The starting design is an 82-residue minibinder of two helices, set against sorting nexin-12 from Amniota. Every structure and outcome below is a prediction, and none rests on measured binding.

Target sequence: MSDTAVADTRRLNSKPQDLTDAYGPPSNFLEIDIFNPQTVGVGRARFTTYEVRMRTNLPIFKLKESCVRRRYSDFEWLKNELERDSKIVVPPLPGKALKRHPFRGDEGIFEESFIEERRQGLEQFINKIAGHPLAQNERCLHMFLQEEAIDRNYVAGKVLGEKDC

Starting design: SEEKQKWYEEKLKILEKAYKKRRKQYEEKYKEIGEEQKKKYAGDEKIIEEIREILEMMLKLNLDNIEEQFEERKEILKRLAQ

In silico complex, binder last:
């Protein structure tokens, strides 16, 4: 069942103004939305990208809001980087079971139903892992959420407690 | 005025209760994660200690942020009660 997306998007774009926003309970939050799928490229070089938007007041993140485009293999990269030394139990990715989704016609992985199912799974994945304190301390997560492009040759490491050479 | 002072005291109580609840939630979450990691890496004391130090730093960072938010909101309430 898909949500009725035309109803109200205020929780994504702006906050309602009332007196309790400035005076309300203290909180830390991290919200990540995946939306706006787009197929790019031609022929067999086609792939789907998604918009990944983060909003947060957590102090470990450099940006309070970011919006980047990512494809499935970027999520695979992130999962592998977080699992590299086995300190973090990373949840499964959707779409590893492409063959479980019935394909129709000639473009099964580009069917809207598949793209939406993957979007939901990717959203569940990233919200689970980004909420984990050990993952929040990994540089790969910050690059994935905040940088326009992923540099696979980045210098891995921790955000807090990293010894500098 | 006395009416504004009572309003301030009521709002401050709500704010303090929310702050204490949020702080406790963070402490419990980080403790739970620490226990899970301690079980996962049982027998490797260096890894367990590294994870504990990271979790302690992350918890402190987030608790300090919540406390800063609490103090900022408390100050706003004081100005509105004057």

At one end of the interface, the binder's Tyr19, Gln69 and Arg73 lie along the target loop running from Ala22 to Asn28. In the middle, binder Met58, Leu61 and Asn65 meet the target loop carrying Pro59 and Ile60. Further along, binder Tyr30, Ile33, Ile54 and Leu55 cover Pro133 and Leu134 on a target helix, and binder Glu50 forms a salt bridge with target Lys87. Each variant is compared with the parent sequence, the best design up to that point.

## Variant 1: positions 37, 54 and 77

Consider Gln37 to Leu in helix 1, with Ile54 to Tyr and Leu77 to Trp in helix 2. The combination is predicted to hurt binding severely. In the parent, Gln37 and Ile54 rest on target Leu134, and Leu77 on target Tyr23. The larger rings may crowd these surfaces, but the variant has no reliable placement to test that idea.

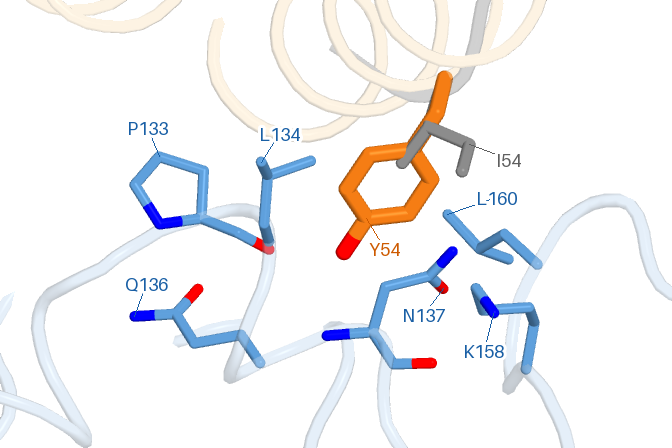
Ile54 to Tyr, laid onto the parent's pose near target Leu134 and Asn137, with the old side chain gray, the new one orange and target residues blue. Throughout, dashed lines are the polar contacts of just the one model drawn; a bond that most other predictions lack is treated as absent in the text.

## Variant 2: positions 19, 69 and 73

Introduced into the binder, Tyr19 to Phe, Gln69 to Leu and Arg73 to Phe give a badly compromised predicted affinity. Tyr19 originally touches target Pro26, while Gln69 and Arg73 hydrogen-bond to the same loop. The replacement side chains cannot make such bonds, a plausible cause, although the modelled complex is too uncertain to read.

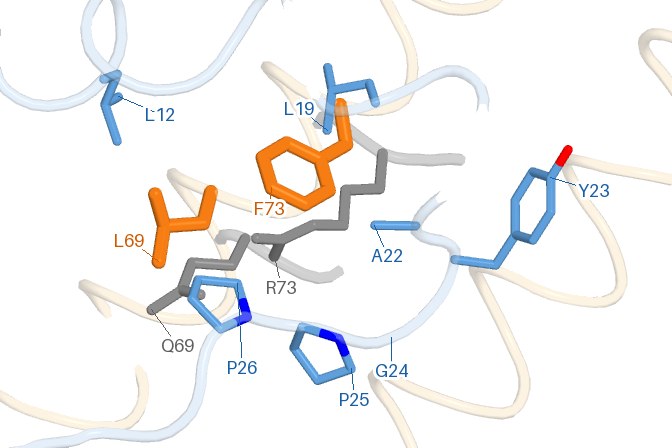
Arg73 to Phe and Gln69 to Leu beside target Ala22 through Pro26.

## Variant 3: positions 30 and 61

Introduced into this binder, Tyr30 to Met and Leu61 to Met are a major setback for predicted binding. Met30, on helix 1, still touches target Pro133. Met61, on helix 2, keeps target Pro59 and Ile60 and adds Leu160. Binder Gln69 leaves target Pro26, but the contacts hardly explain so large a loss.

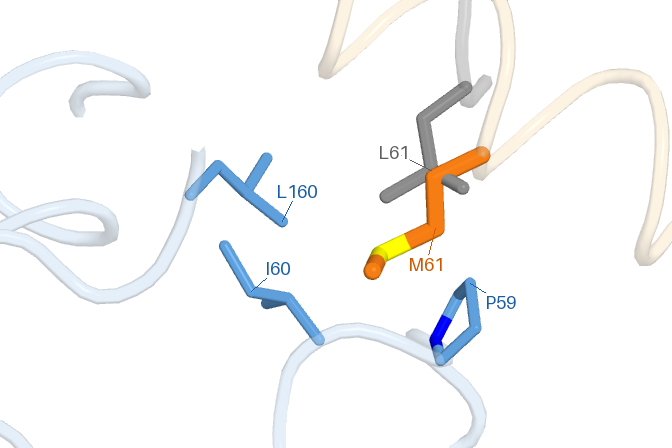
Leu61 to Met with target Pro59, Ile60 and Leu160.

## Variant 4: position 69

By the model's reckoning, the Gln69 to Val variant is a weaker binder than the parent sequence. The glutamine lies against target Pro26 and hydrogen-bonds to Asn28 and the Ser27 backbone. Valine, short and nonpolar, only rests on target Pro25. This loop appears to favor a side chain with both reach and a polar tip.

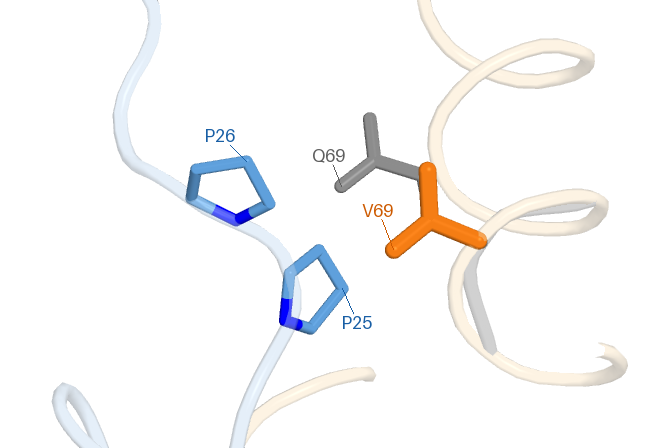
Gln69 to Val near target Pro25 and Pro26, with the old binder laid onto the new pose.

## Variant 5: positions 15 and 69

Take next Leu15 to Phe with Gln69 to Arg. The pair is expected to harm binding greatly. Leu15, on helix 1, only grazes the target loop around Gly24. Arginine is longer than glutamine and cannot accept hydrogen bonds, so it may suit target Ser27 and Asn28 poorly. No dependable pose emerges to confirm this.

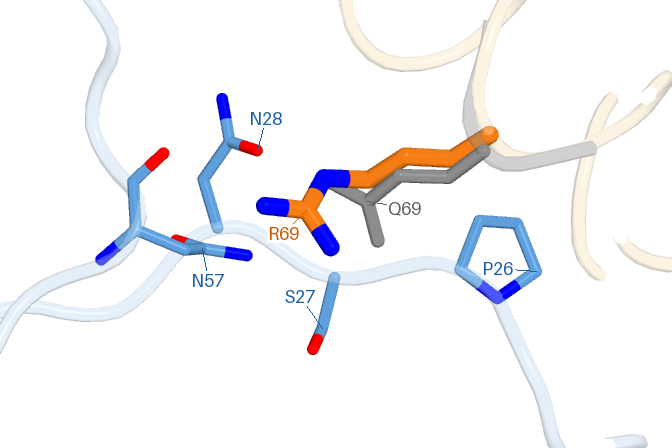
Gln69 to Arg, laid onto the parent's pose by target Pro26, Ser27 and Asn28.

## Variant 6: positions 65, 69 and 73

Asn65 to Arg, Gln69 to Lys and Arg73 to Glu, all in helix 2, compromise the computed affinity. Arg65 keeps the bond to the target's Asn57 backbone, but positions 65 and 69 both lose target Asn28, and Glu73 merely brushes target Ala22. The binder shifts, lifting its Tyr30 and Ile33 off target Pro133. The lost polar contacts may have held the helices in register.

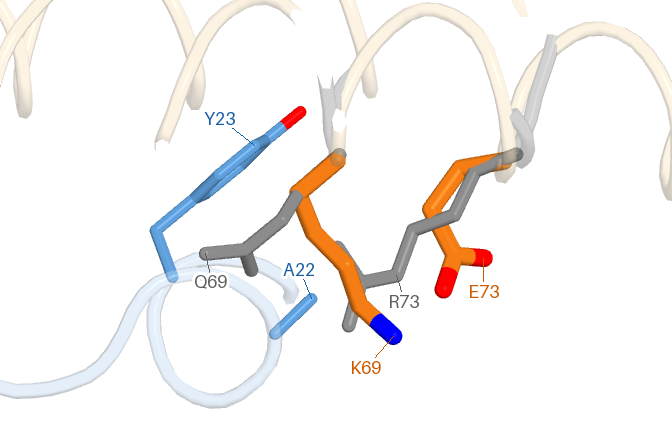
Arg73 to Glu and Gln69 to Lys near target Ala22 and Tyr23, with the old binder laid onto the new pose.

## Variant 7: positions 14, 62 and 73

In this binder, Ile14 to Arg, Asn62 to Gln and Arg73 to Phe are a predicted setback. Position 14 makes no lasting contact either way. Gln62 bonds to target Asn28 and touches Pro59, while Phe73 lies on target Tyr23 without arginine's bond to the Gly24 backbone. The pose also moves, so no single swap can be blamed.

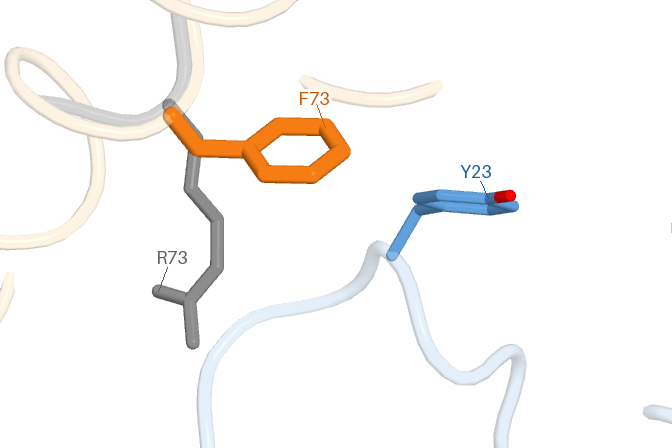
Arg73 to Phe beside target Tyr23, with the old binder laid onto the new pose.

## Variant 8: position 61

The model rates the Leu61 to Ile variant a much weaker binder than the parent sequence. Leucine covers target Pro59 and Ile60, whereas isoleucine keeps Pro59 and trades Ile60 for Leu160. The two are isomers, with isoleucine branching nearer the backbone, so this nonpolar patch seems sensitive to shape.

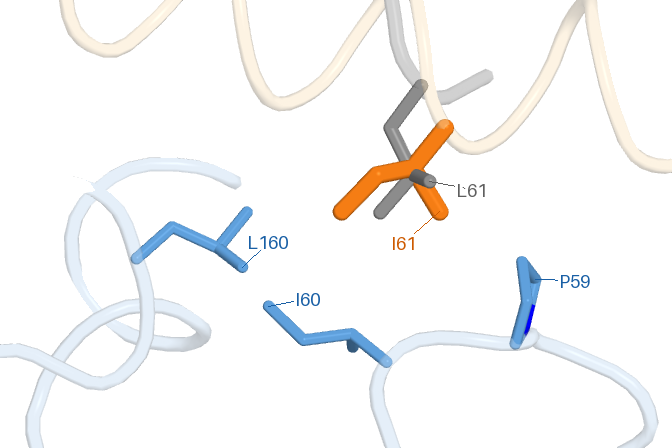
Leu61 to Ile among target Pro59, Ile60 and Leu160.

## Variant 9: positions 29, 30 and 73

Now consider Lys29 to Arg, Tyr30 to Trp and Arg73 to His. Together they sharply reduce predicted binding. In the parent, Lys29 has no stable partner, Tyr30 covers target Pro133, and Arg73 reaches the target's Gly24 backbone. Tryptophan may be too broad or histidine too short, but the variant cannot be placed with confidence.

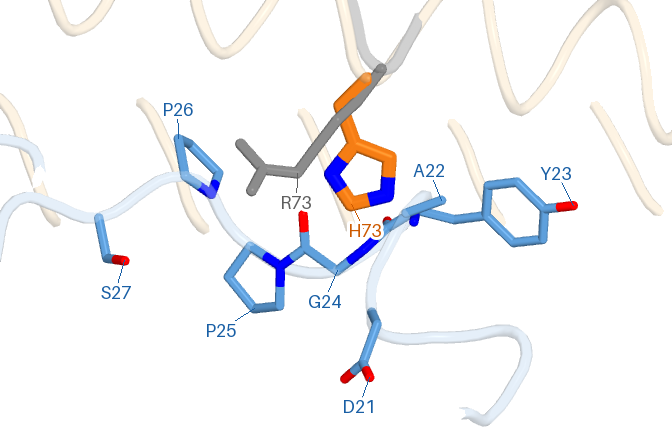
Arg73 to His, laid onto the parent's pose along target Asp21 through Ser27.

## Variant 10: position 18

Introduced into helix 1, Ala18 to Gly gives an improved predicted affinity. Alanine's methyl group sits against target Pro25, which glycine scarcely reaches, and binder Arg73 gains a hydrogen bond to the Pro25 backbone. Glycine usually costs a helix some stability, but here the extra room may let the loop settle more favorably. The swap joins the parent sequence.

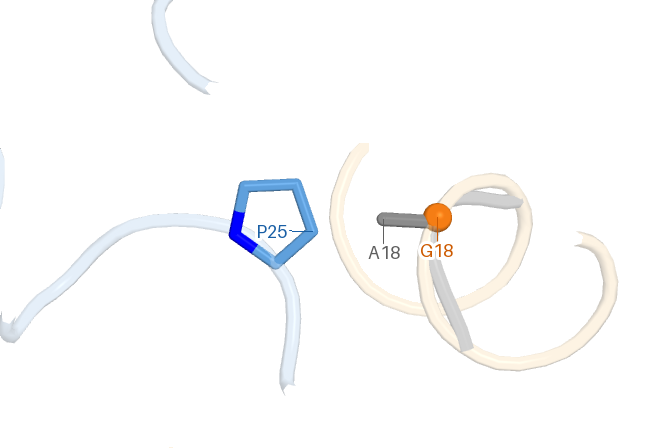
Ala18 to Gly beside target Pro25, with the old binder laid onto the new pose.

## Variant 11: position 69

Introduced into this binder, Gln69 to Ser is a large setback for modelled binding. Serine only skims target Pro26 and makes none of glutamine's bonds to Ser27 and Asn28. The pose shifts, and binder Asn62 loses its backbone bond to target Asn28. Polarity without reach is apparently insufficient.

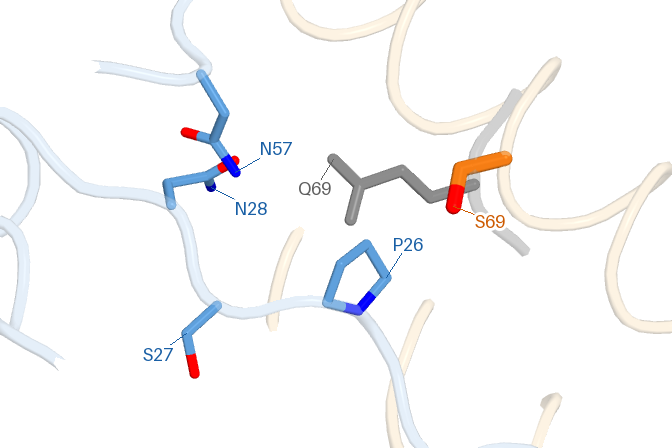
Gln69 to Ser facing target Pro26, Ser27 and Asn28.

## Variant 12: positions 57, 69 and 80

By the model's reckoning, the variant with Met57 to Ile, Gln69 to Tyr and Leu80 to Glu binds far more weakly than the parent sequence. Ile57 keeps target Leu160 but loses Gly161, and Glu80 gains a bond to target Tyr23. Tyr69 touches target Pro26 without hydrogen bonding, and binder Arg73 loses its bonds to the loop backbone. These losses probably outweigh the gains, which include a salt bridge from binder Glu50 to target Lys87.

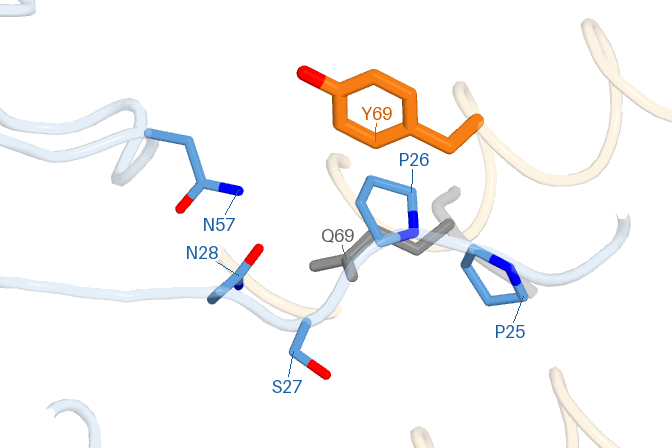
Gln69 to Tyr alongside target Pro25 through Asn28.

## Variant 13: positions 30 and 61

Take Tyr30 to His with Leu61 to Asn. They are predicted to hurt binding badly. The parent's residues cover nonpolar target surface, at Pro133 and at Pro59 and Ile60 respectively. Smaller, more polar side chains should suit it less well, though no trustworthy pose is available to show this.

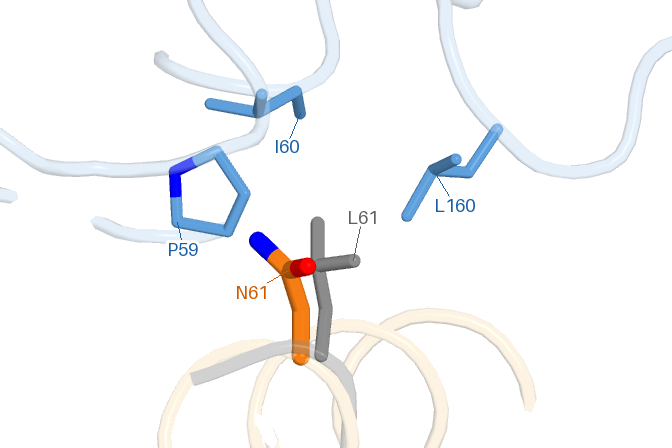
Leu61 to Asn, laid onto the parent's pose near target Pro59, Ile60 and Leu160.

## Variant 14: positions 19, 62 and 73

With Tyr19 to Val, Asn62 to Leu and Arg73 to Thr, predicted affinity is roughly conserved. Val19 still meets target Pro26. Leu62 adds packing against target Asn28 and retains the bond made through its own backbone. Thr73 exchanges arginine's hydrogen bonds for contact with target Tyr23, and binder Gln69 loses its bond to target Asn28. Gains and losses seem to cancel, and the parent is retained.

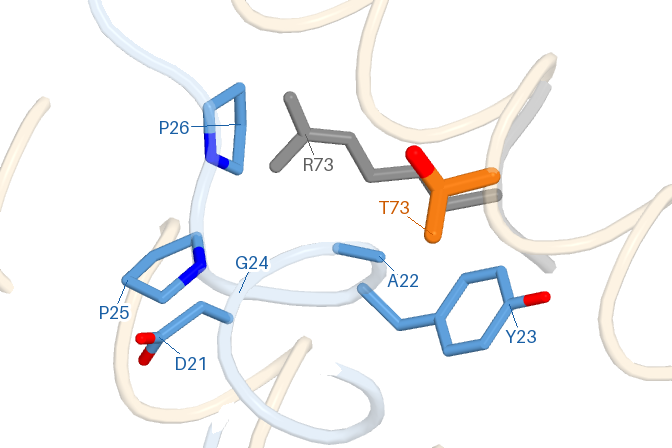
Arg73 to Thr by target Asp21 through Pro26.

## Variant 15: positions 29, 58 and 73

Introduced into this binder, Lys29 to Tyr, Met58 to Phe and Arg73 to Lys are an improvement for predicted binding. Tyr29 reaches target Asp8 from a previously idle position. Phe58 keeps methionine's partners, target Ile60, Pro133, Gln136 and Leu160, and adds Asn137, perhaps filling the space better. Lys73 bonds to the target backbone at Asp21 and Gly24, in place of Gly24 and Pro25. The credit cannot be divided, and all three swaps are carried forward.

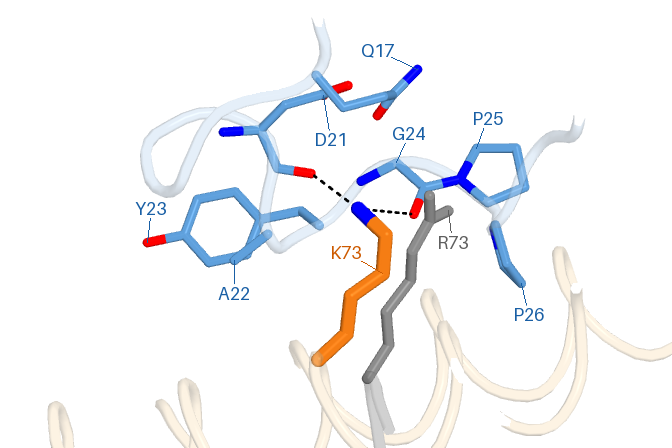
Arg73 to Lys with target Asp21 through Pro26.

## Variant 16: positions 58, 62 and 73

The model judges the variant with Phe58 to Ser, Asn62 to Tyr and Lys73 to Arg a weaker binder than the parent sequence. Ser58 hardly reaches target Pro133 and Leu160. Tyr62 finds target Leu58 and Gln136, but binder positions 62 and 69 lose their bonds to target Asn28. Since Arg73 resumes its earlier backbone bonds, the vacated central space and the losses at Asn28 are likelier causes.

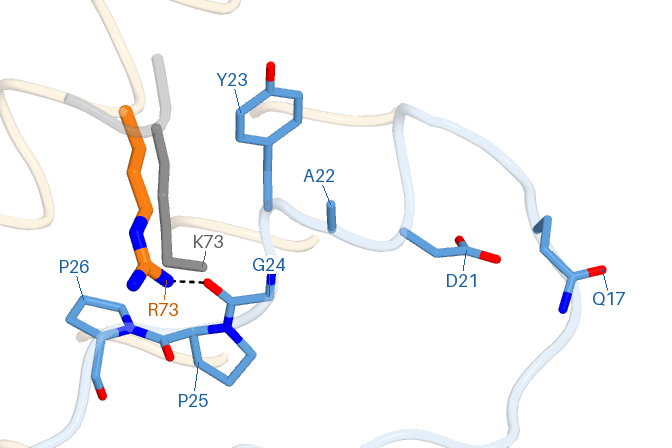
Lys73 to Arg with target Asp21 through Pro26.

## Variant 17: positions 15, 55 and 62

Consider Leu15 to Tyr, Leu55 to Phe and Asn62 to Arg. They leave predicted binding about unchanged. Tyr15 now lies along target Gly24 to Pro26, Phe55 adds target His132, and Arg62 bonds to target Gln136. Meanwhile binder Trp7, Gln37 and Leu61 lose target Tyr23, Leu134 and Pro59, respectively. The added bulk seems to redistribute contact, and the swaps are not kept.

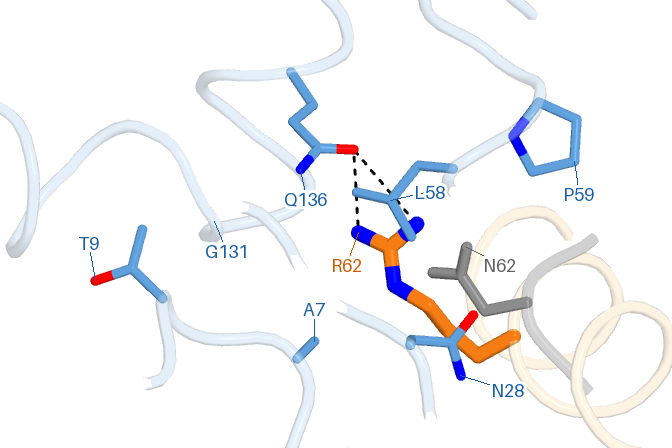
Asn62 to Arg near target Asn28, Leu58 and Gln136.

## Variant 18: positions 26 and 36

Introduced into helix 1, Tyr26 to Gln and Glu36 to Ala improve the computed affinity. Gln26 gives up tyrosine's packing and hydrogen bond with target Asn28, while position 36 has no steady contact before or after. Elsewhere, binder Arg22 settles on target Pro26, and binder Tyr29 and Lys73 bond to the target backbone at Gly131 and Ala22, respectively. Removing the ring may let the helix seat better, although neither swap is tested alone. Both are kept.

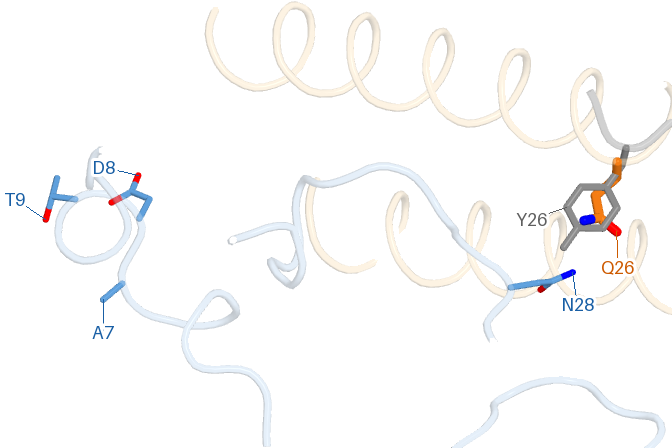
Tyr26 to Gln near target Asp8 and Asn28.

## What the target wants from a binder

The best design is variant 18, which combines Ala18 to Gly, Tyr26 to Gln, Lys29 to Tyr, Glu36 to Ala, Met58 to Phe and Arg73 to Lys. It is predicted to bind far better than the starting design, with a confidently modelled interface.

Final design: SEEKQKWYEEKLKILEKGYKKRRKQQEEYYKEIGEAQKKKYAGDEKIIEEIREILEMFLKLNLDNIEEQFEEKKEILKRLAQ

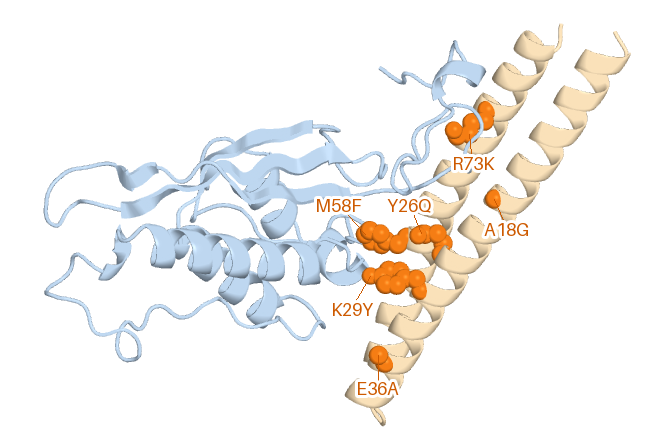
The final complex, with the target pale blue, the binder pale orange and side chains that differ from the start as orange spheres.

The predictions favor a well-fitted nonpolar center. Binder Leu61 suits target Pro59 and Ile60, and binder Phe58 bridges target Ile60, Pro133 and Leu160. Binder Tyr30, Ile33, Ile54 and Leu55 cover target Pro133 and Leu134, though their separate contributions are untested.

Along the target loop from Asp21 to Asn28, the predictions favor polar side chains with the right reach. Binder Gln69 is the clearest case, joined by Asn65 at target Asn28. Lysine or arginine at binder position 73 can bond to the loop backbone, although threonine is tolerated in one combination. Glycine is preferred to alanine at position 18, and positions 19 and 62 allow some variety.

The changes to avoid, on these predictions, are replacing binder Gln69, reshaping Leu61 and, less certainly, replacing Tyr30 or shrinking Phe58. Extra contact alone does not ensure stronger predicted binding, and near this target's loop a smaller side chain can serve better.